# Interface edits in an antibody Fv against a DUF1330 protein

The target was a DUF1330 domain-containing protein from Cytophagales.

Target sequence: METPPKAYLVLDLEVTDPAGMARYREQALPLVVQYGGRTIIRELNPVTLEGDWKPKAFVVHEFKDREAALRFYHSEEYAPLKALRNASTRSNGVLVDGLS

Starting Fv: VH: QVQLQQSDAELVKPGASVKISCKASGYDSTNYVMHWVKQKPEQGLEWIGYIIALDDLIKYNEKFKGKATLTADKSSSTAYMQLNSLTSEDSAVYFCKMQGQPYWGQGTTLTVSS VL: DIVMTQSQKFMSTSLGNRVSVTCKASQNVGTRLAWFQQKPGQSPKTLIYSASTRYSGVPDRFTGSGSGTDFTLTINNVQSEDLAEYFCQQSKYSPFTFGGGTKLEIK

The predicted pose of the binder on its target:
């Protein structure tokens, strides 16, 4: 019997509409918690150590497992908020498993 | 199912403060979002705000800023709402509601009388 | 603030009938709409979220429909235990405002 590892929704963001992003966070952060997640990183000034990748902001949501993260991401409740985030930012996102 | 138990009814004088509690049980996560709602008799409902318990992240209805203060005890699954500078307009039933759950707390009746 | 209007304050019906409770938003709220039931002397219970999705344990005679500004809660085959007040609430824009309620009477 295996316990699934935690999962991490990792977002690299450039805010293009600050009011839209504020409205997004106001509703998206409680929804993350509703689906078994928690925001564990919100870095607005990442330090570049090497390479050409220079993210403007870096956000990580931890979920209890990959299934929970995917339920959040594909939920009817998140769909309009995802659209608001995409209209308010240029962003990239991935979902990854943690080691445990 | 999640169950929300609120503190008992309060009878208080104008100008006082009151702190209403909402204890969650049957919930197997350490983090939650608690909403608070005001209902006056024979009237509709007003959303007061929410708190994300572990992060102390709070959003208020602007109407209730300064009137309500939301807190949570991270170790006991208990959320609180303090109401300050009470007047007769604050007499109401107050509910807690956990986001994502269908059942509300049983309500706490607040009566402010001189 | 978004005004949620439930134009009928009271509705009366007989057992077994179909009733529709309406809710209109002052601006487009998409599907960010919930329906609540409050029986006399009790706290509210959420029936529907996302305009049309029932919570587990809610009888299938309750259906929600609509999007944007016009929403309907339909109760088919009305039962005596459906005597209650019904409220809508939008959650697209803070503050998350409620409709004024519709009291359903069974006669």
């Amino acid at each position: 019997m295996e316990t699934p590892p935690k999962a991490y929704l990792v977002l690299d963001l450039e805010v293009t509409d600050p009011a839209g992003m504020a409205r997004y966070r106001e509703q998206a952060l409680p929804l993350v918690v509703q689906y078994g997640g928690r925001t564990i990183i919100r870095e607005l000034n990442p330090v570049t150590l090497e390479g050409d990748w220079k993210p403007k902001a870096f956000v990580v949501h931890e979920f209890k497992d990959r299934e929970a993260a995917l339920r959040f991401y594909h939920s009817e409740e998140y769909a309009p908020l995802k659209a608001l985030r995409n209209a308010s930012t240029r962003s990239n996102g991935v979902l990854v498993d943690g080691l445990s | 199912q999640v169950q929300l138990q609120q503190s008992d009814a309060e009878l208080v004088k104008p100008g006082a403060s009151v702190k209403i509690s909402c204890k969650a049980s049957g919930y197997d996560s350490t983090n939650y979002v608690m909403h608070w709602v005001k209902q006056k008799p024979e009237q509709g409902l007003e959303w007061i705000g929410y708190i994300i318990a572990l992060d102390d992240l709070i959003k208020y209805n602007e109407k209730f800023k300064g009137k309500a203060t939301l807190t949570a005890d991270k170790s006991s699954s208990t959320a609180y709402m303090q109401l300050n500078s009470l007047t007769s307009e604050d007499s109401a039933v107050y509910f807690c509601k956990m986001q994502g759950q269908p059942y509300w707390g049983q309500g706490t009746t607040l009566t402010v009388s001189s | 603030d978004i005004v949620m209007t439930q134009s009928q304050k009271f509705m009366s019906t007989s057992l077994g009938n179909r009733v529709s409770v309406t809710c209109k938003a002052s601006q487009n709220v998409g599907t960010r709409l919930a329906w609540f039931q409050q029986k006399p002397g009790q706290s509210p219970k959420t029936l529907i979220y996302s305009a049309s999705t029932r919570y587990s344990g809610v009888p299938d005679r309750f259906t929600g429909s609509g999007s944007g500004t016009d929403f309907t809660l339909t109760i088919n085959n009305v039962q005596s235990e459906d005597l209650a007040e019904y409220f809508c609430q939008q959650s697209k824009y803070s503050p998350f405002t409620f409709g004024g309620g519709t009291k359903l009477e069974i006669k």

All structures and outcomes below were computed with a structural model, and none was verified by measurement.

## CDR-H1, CDR-H3 and the surrounding loops

The first mutant carried arginine in place of heavy-chain Asn31 in CDR-H1 (numbering is sequential along each chain). Computed binding fell sharply relative to the starting Fv, which served as the template. Asn31 had rested against target Val33, and with arginine the Fv could not be placed reliably. A long, charged side chain may have been unsuitable so close to target Arg38.

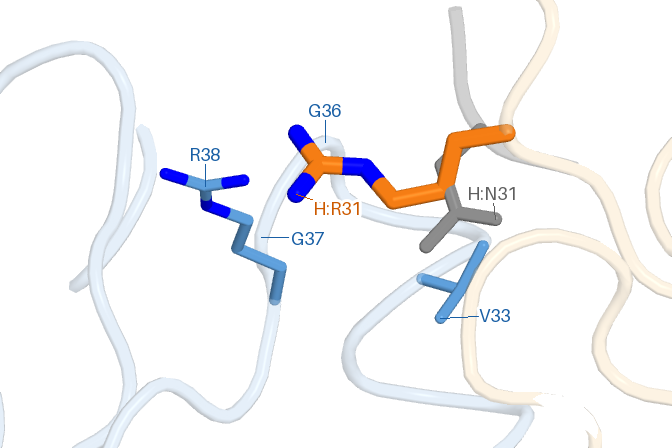
Arginine in place of heavy-chain Asn31 near target Val33, Gly37 and Arg38, with the old side chain gray, the new one orange and target residues blue. Each close-up shows one of several predicted models, with close polar atoms joined by dashes; only those that persist from model to model count as bonds in the text.

Glutamate in place of heavy-chain Gln99, in CDR-H3, was expected to give a much weaker binder. Gln99 had packed against target Pro30 and hydrogen-bonded to target Gln34, whereas the mutant had no well-defined binding mode. Glutamate has nearly the same shape, so the likely cause was the added charge or the loss of the amide's hydrogen-bond donor.

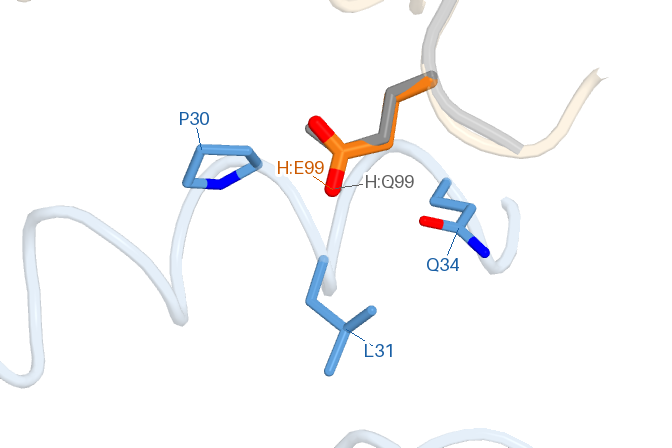
Glutamate in place of heavy-chain Gln99, overlaid on the template's pose with target Pro30, Leu31 and Gln34.

With serine in place of heavy-chain Gly100 (CDR-H3) and tyrosine in place of light-chain Ser94 (CDR-L3), computed binding dropped steeply. The original residues had only grazed target Gln34 and Glu26, respectively, and the mutant complex was uncertain. Either larger side chain could have crowded the interface.

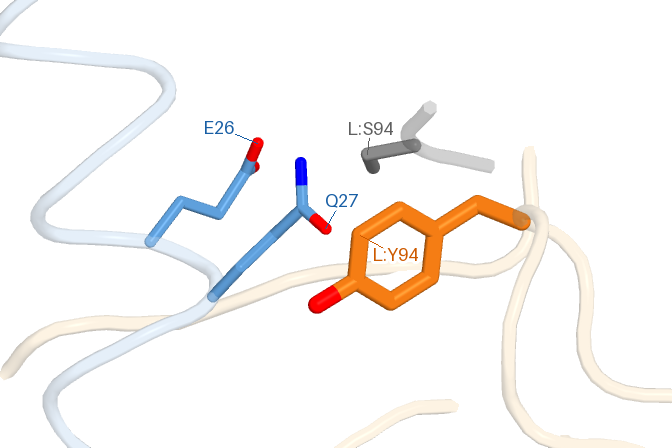
Tyrosine in place of light-chain Ser94, with target Glu26 and Gln27.

A CDR-H3 mutant combined threonine in place of heavy-chain Gln99 with glutamate in place of heavy-chain Gln101, and was predicted to bind far more weakly. No dependable structure emerged. Threonine may have been too short to reproduce the contacts of Gln99 with target Pro30 and Gln34. Gln101 had made no consistent target contact, but an effect of the new charge could not be excluded.

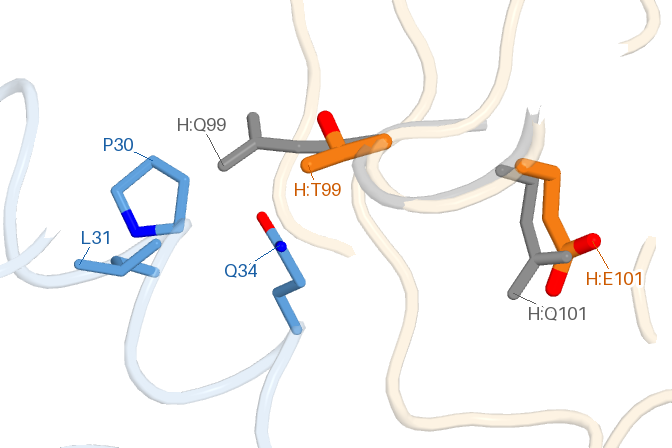
Threonine and glutamate in place of heavy-chain Gln99 and Gln101, overlaid on the template's pose with target Pro30, Leu31 and Gln34.

Tryptophan in place of heavy-chain Ile52 (CDR-H2), together with asparagine in place of light-chain Ser50 (CDR-L2), greatly lowered computed binding. Ile52 had covered a hydrophobic helical patch formed by target Leu29, Pro30 and Val33, while Ser50 had only skimmed target Glu76 and Glu77. The mutant's orientation was unresolved. The indole was possibly too bulky for the patch, although neither edit was tested alone.

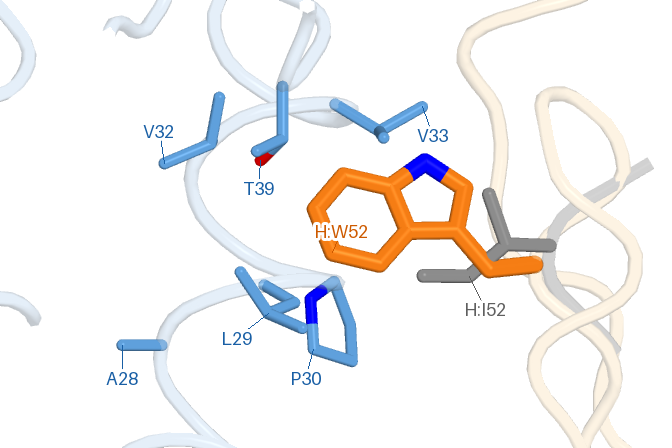
Tryptophan in place of heavy-chain Ile52, overlaid on the template's pose near target Leu29, Pro30 and Val33.

With aspartate in place of heavy-chain Gly100, the Fv was expected to be a far weaker binder. The glycine had lain just within reach of target Gln34, and the mutant yielded no credible complex. The site may have lacked room for a carboxylate, or CDR-H3 may have needed glycine's backbone flexibility.

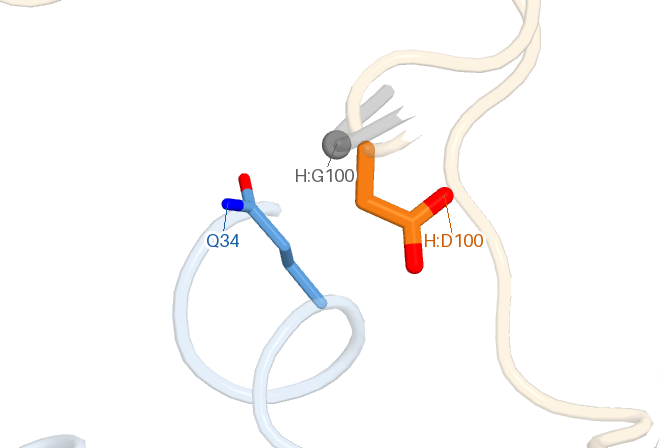
Aspartate in place of heavy-chain Gly100, overlaid on the template's pose with target Gln34.

## The target's charged residues and the helix around Pro30

Threonine in place of light-chain Ser94 left computed binding essentially unchanged. It formed a hydrogen bond to target Glu26, which serine had only brushed. Such a bond may gain little because it replaces bonds to water, and the edit was not kept.

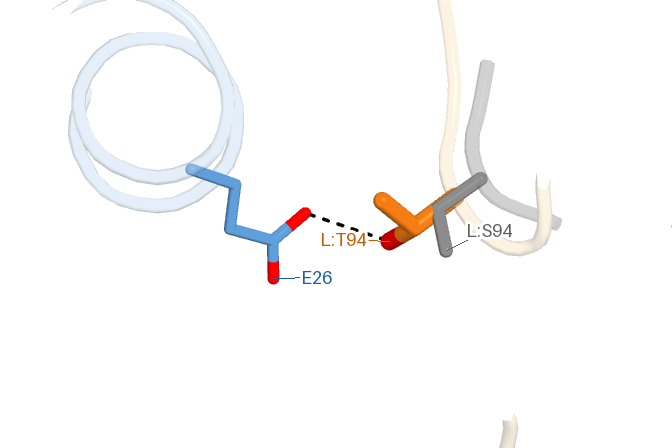
Threonine in place of light-chain Ser94, with target Glu26.

Asparagine in place of heavy-chain Asp55, in CDR-H2, lowered computed binding. Asp55 had formed a salt bridge with Arg38 on a target strand, whereas asparagine held no lasting contact. Elsewhere, heavy-chain Asn31 traded its packing on target Val33 for a hydrogen bond to the backbone of target Gly37, and light-chain Thr53 lost its bond to target Glu76. Since the edit preserved size, the negative charge was probably what mattered.

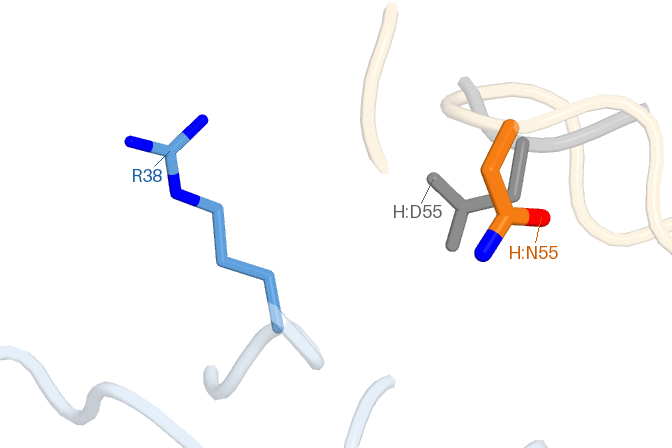
Asparagine in place of heavy-chain Asp55, with target Arg38.

The next mutant had isoleucine in place of heavy-chain Tyr50 (CDR-H2) and leucine in place of heavy-chain Gly100. Its computed binding went down by a wide margin, and its position on the target was uncertain. Tyr50 had lain against target Pro30 and hydrogen-bonded to the backbone of target Glu26, a bond that isoleucine's side chain cannot make. That loss, added bulk near target Gln34, or both could have been responsible.

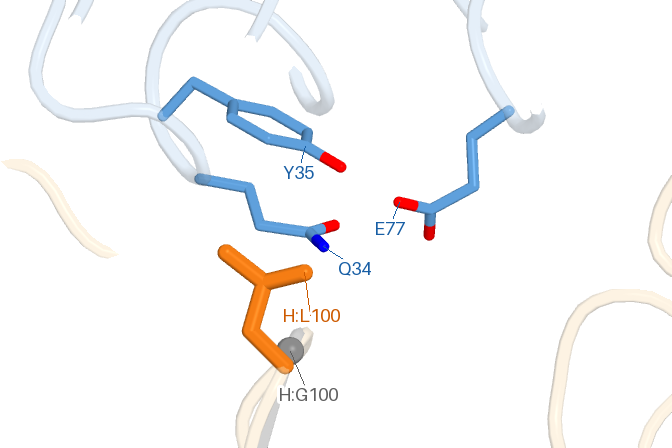
Leucine in place of heavy-chain Gly100, overlaid on the template's pose with target Gln34, Tyr35 and Glu77.

Isoleucine in place of light-chain Ser50 and leucine in place of light-chain Phe96 (CDR-L3) gave about the same computed binding as the template, which was retained. Ile50 packed against target Glu76 and Glu77, but Leu96 lost the ring's contact with target Gln27, and the bond from light-chain Thr53 to target Glu76 disappeared. Gains and losses may have cancelled.

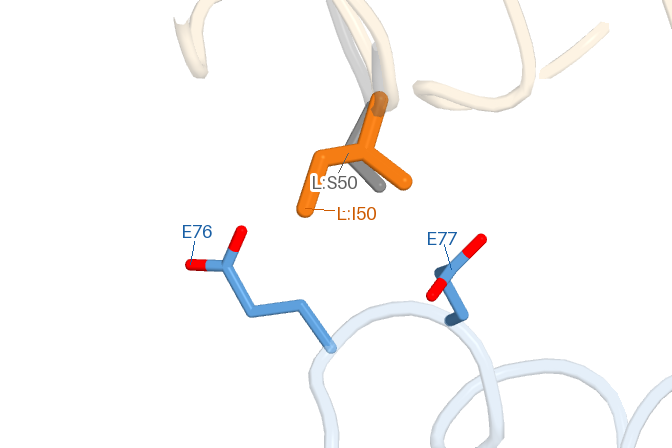
Isoleucine in place of light-chain Ser50, with target Glu76 and Glu77.

A mutant with tyrosine in place of heavy-chain Leu57 (CDR-H2) and leucine in place of heavy-chain Gln99 was expected to bind much more weakly. Leu57 had made only marginal contact with target Leu29, and the new contacts could not be assigned reliably. Loss of the hydrogen bond to target Gln34 was a plausible cause, consistent with the earlier Gln99 mutants, though the tyrosine may have contributed.

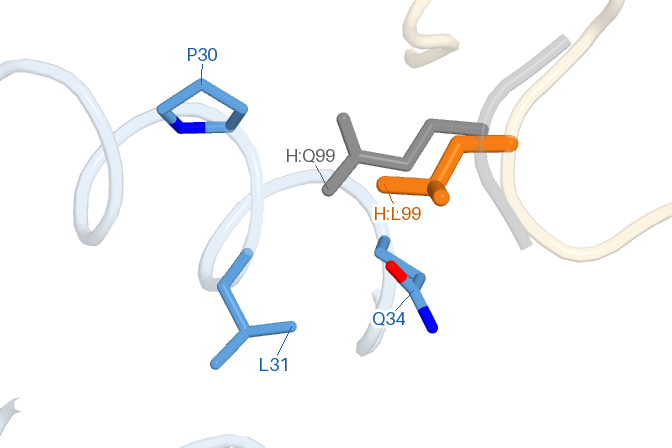
Leucine in place of heavy-chain Gln99, overlaid on the template's pose with target Pro30, Leu31 and Gln34.

## The light-chain face and the polar heavy-chain contacts

Lysine in place of light-chain Ser91, in CDR-L3, raised computed binding, and this mutant became the template. Both residues made only slight contact with target Gln27, so the contacts did not explain the gain.

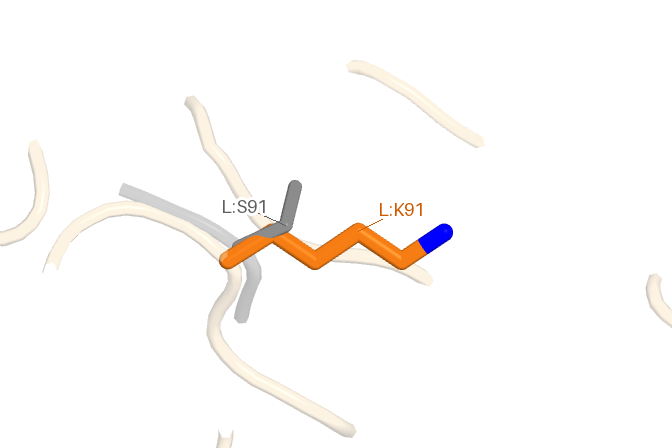
Lysine in place of light-chain Ser91, with no target residue close enough to be drawn.

Tyrosine in place of heavy-chain Asp55 and glutamate in place of heavy-chain Gln99 sent computed binding far below that of the new template. No trustworthy complex was obtained. The edits removed the salt-bridge partner of target Arg38 and the amide that had bonded to target Gln34. Glu99 alone had caused a large predicted loss earlier, so it may have been sufficient here.

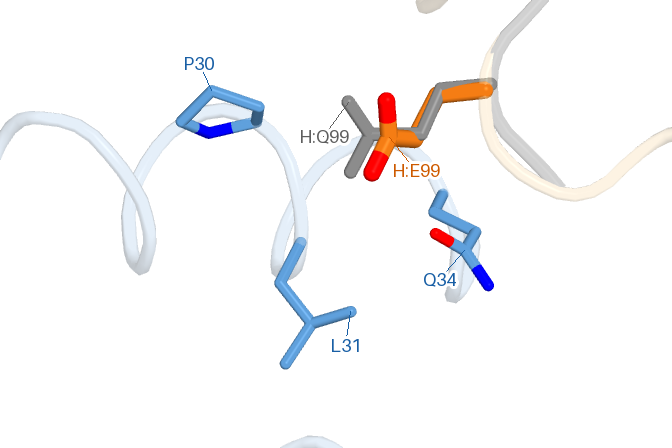
Glutamate in place of heavy-chain Gln99 in the double mutant, overlaid on the template's pose with target Pro30, Leu31 and Gln34.

With glutamine in place of light-chain Tyr49 (framework) and tryptophan in place of light-chain Tyr93 (CDR-L3), the Fv was expected to be a stronger binder, and both edits joined Lys91 in the template. Trp93 kept the packing against target Arg23 and also reached target Leu84. Gln49 retained little of the tyrosine's contact with target Glu77. The larger ring's hydrophobic contact offered one explanation, but the two edits were not separated.

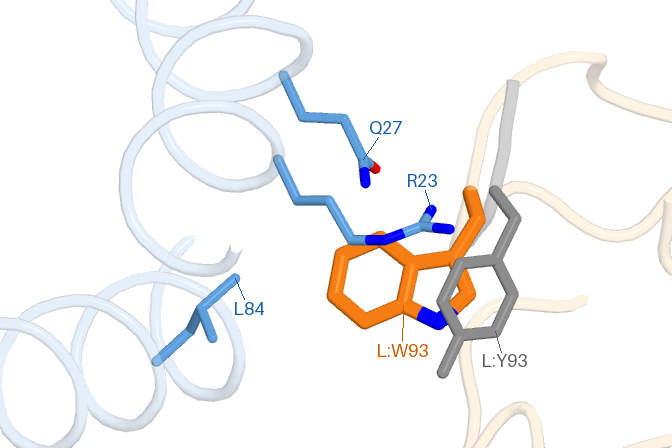
Tryptophan in place of light-chain Tyr93, with target Arg23, Gln27 and Leu84.

Lysine in place of light-chain Arg32 (CDR-L1) was paired with threonine in place of light-chain Phe96, and computed binding went down. Arg32 had hydrogen-bonded to target Gln27 and packed against target Pro80, whereas lysine only grazed these and target Glu77. Thr96 lost the packing on target Gln27. Both edits thus loosened contact with the same glutamine, which may have accounted for the decline.

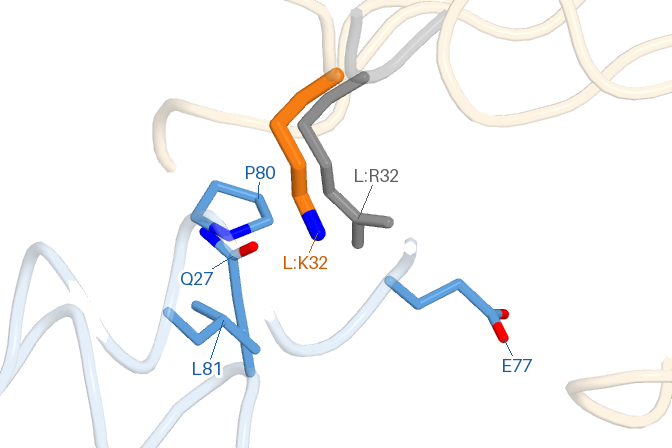
Lysine in place of light-chain Arg32, with target Gln27, Glu77, Pro80 and Leu81.

## The aliphatic residues of CDR-H2

Leucine in place of heavy-chain Ile52 made no appreciable difference to computed binding and was not adopted. In this template Ile52 contacted target Leu29 and Pro30, and leucine added target Val33. Meanwhile, heavy-chain Asn31 left that valine and hydrogen-bonded to the backbone of target Gly37. The patch appeared to accept either aliphatic side chain.

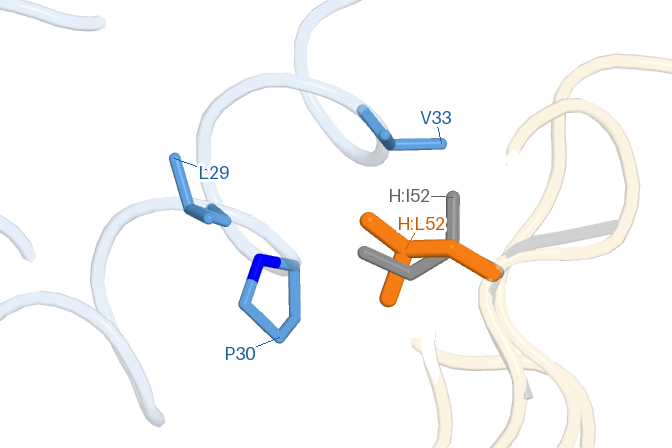
Leucine in place of heavy-chain Ile52, with target Leu29, Pro30 and Val33.

With glutamine in place of heavy-chain Leu54, computed binding held level and the template stayed as it was. Both side chains made only glancing contact with target Arg38, suggesting a peripheral position.

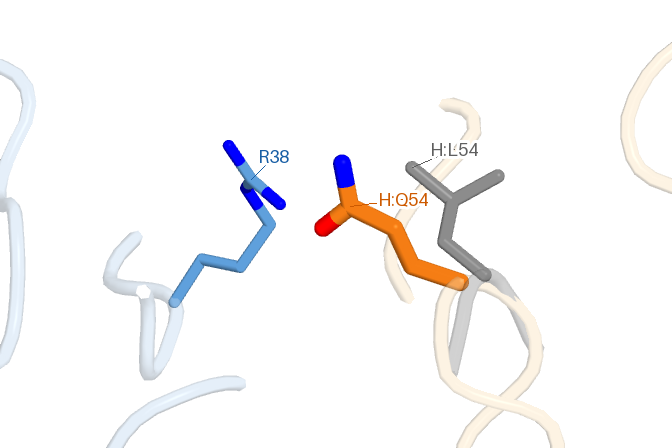
Glutamine in place of heavy-chain Leu54, with target Arg38.

## The whole interface

The best design carried three light-chain edits: glutamine in place of Tyr49, lysine in place of Ser91 and tryptophan in place of Tyr93. It was expected to be a much stronger binder than the starting Fv, and its interface was predicted with confidence.

Final Fv: VH: QVQLQQSDAELVKPGASVKISCKASGYDSTNYVMHWVKQKPEQGLEWIGYIIALDDLIKYNEKFKGKATLTADKSSSTAYMQLNSLTSEDSAVYFCKMQGQPYWGQGTTLTVSS VL: DIVMTQSQKFMSTSLGNRVSVTCKASQNVGTRLAWFQQKPGQSPKTLIQSASTRYSGVPDRFTGSGSGTDFTLTINNVQSEDLAEYFCQQKKWSPFTFGGGTKLEIK

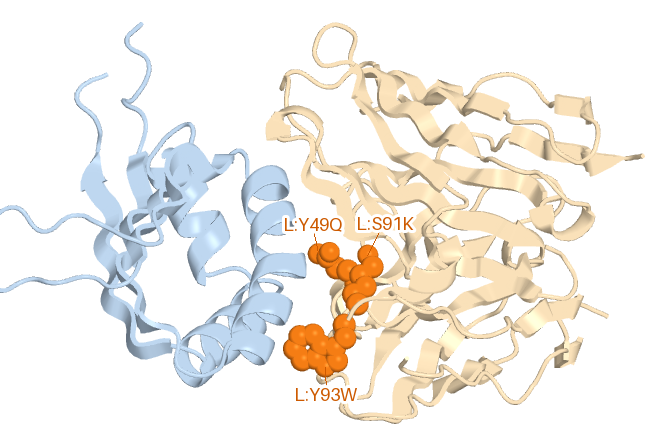
The final complex, with the target pale blue, the Fv pale orange and the side chains that differ from the start as orange spheres.

On the heavy chain, the predictions favored keeping the residues around target Pro30: an amide at Gln99 for target Gln34, glycine at position 100, and a medium-sized aliphatic side chain at position 52. They also favored an acid at position 55, opposite target Arg38. Heavy-chain Tyr50 was changed only in a double mutant, and heavy-chain Val33 and Lys59 were never varied, so their importance was inferred mainly from their contacts: packing on target Pro30 for the first two, and a salt bridge to target Glu26 for the lysine.

On the light chain, the predictions favored Lys91, Trp93 in combination with Gln49, and continued contact with target Gln27 through Arg32 and Phe96, although Leu96 was tolerated alongside Ile50. The single edits to avoid were all in the heavy chain: arginine at 31, asparagine at 55, and an acid at 99 or 100. Every double mutant that replaced heavy-chain Gln99 or Gly100 was also strongly disfavored, as was the one with tryptophan at heavy-chain position 52.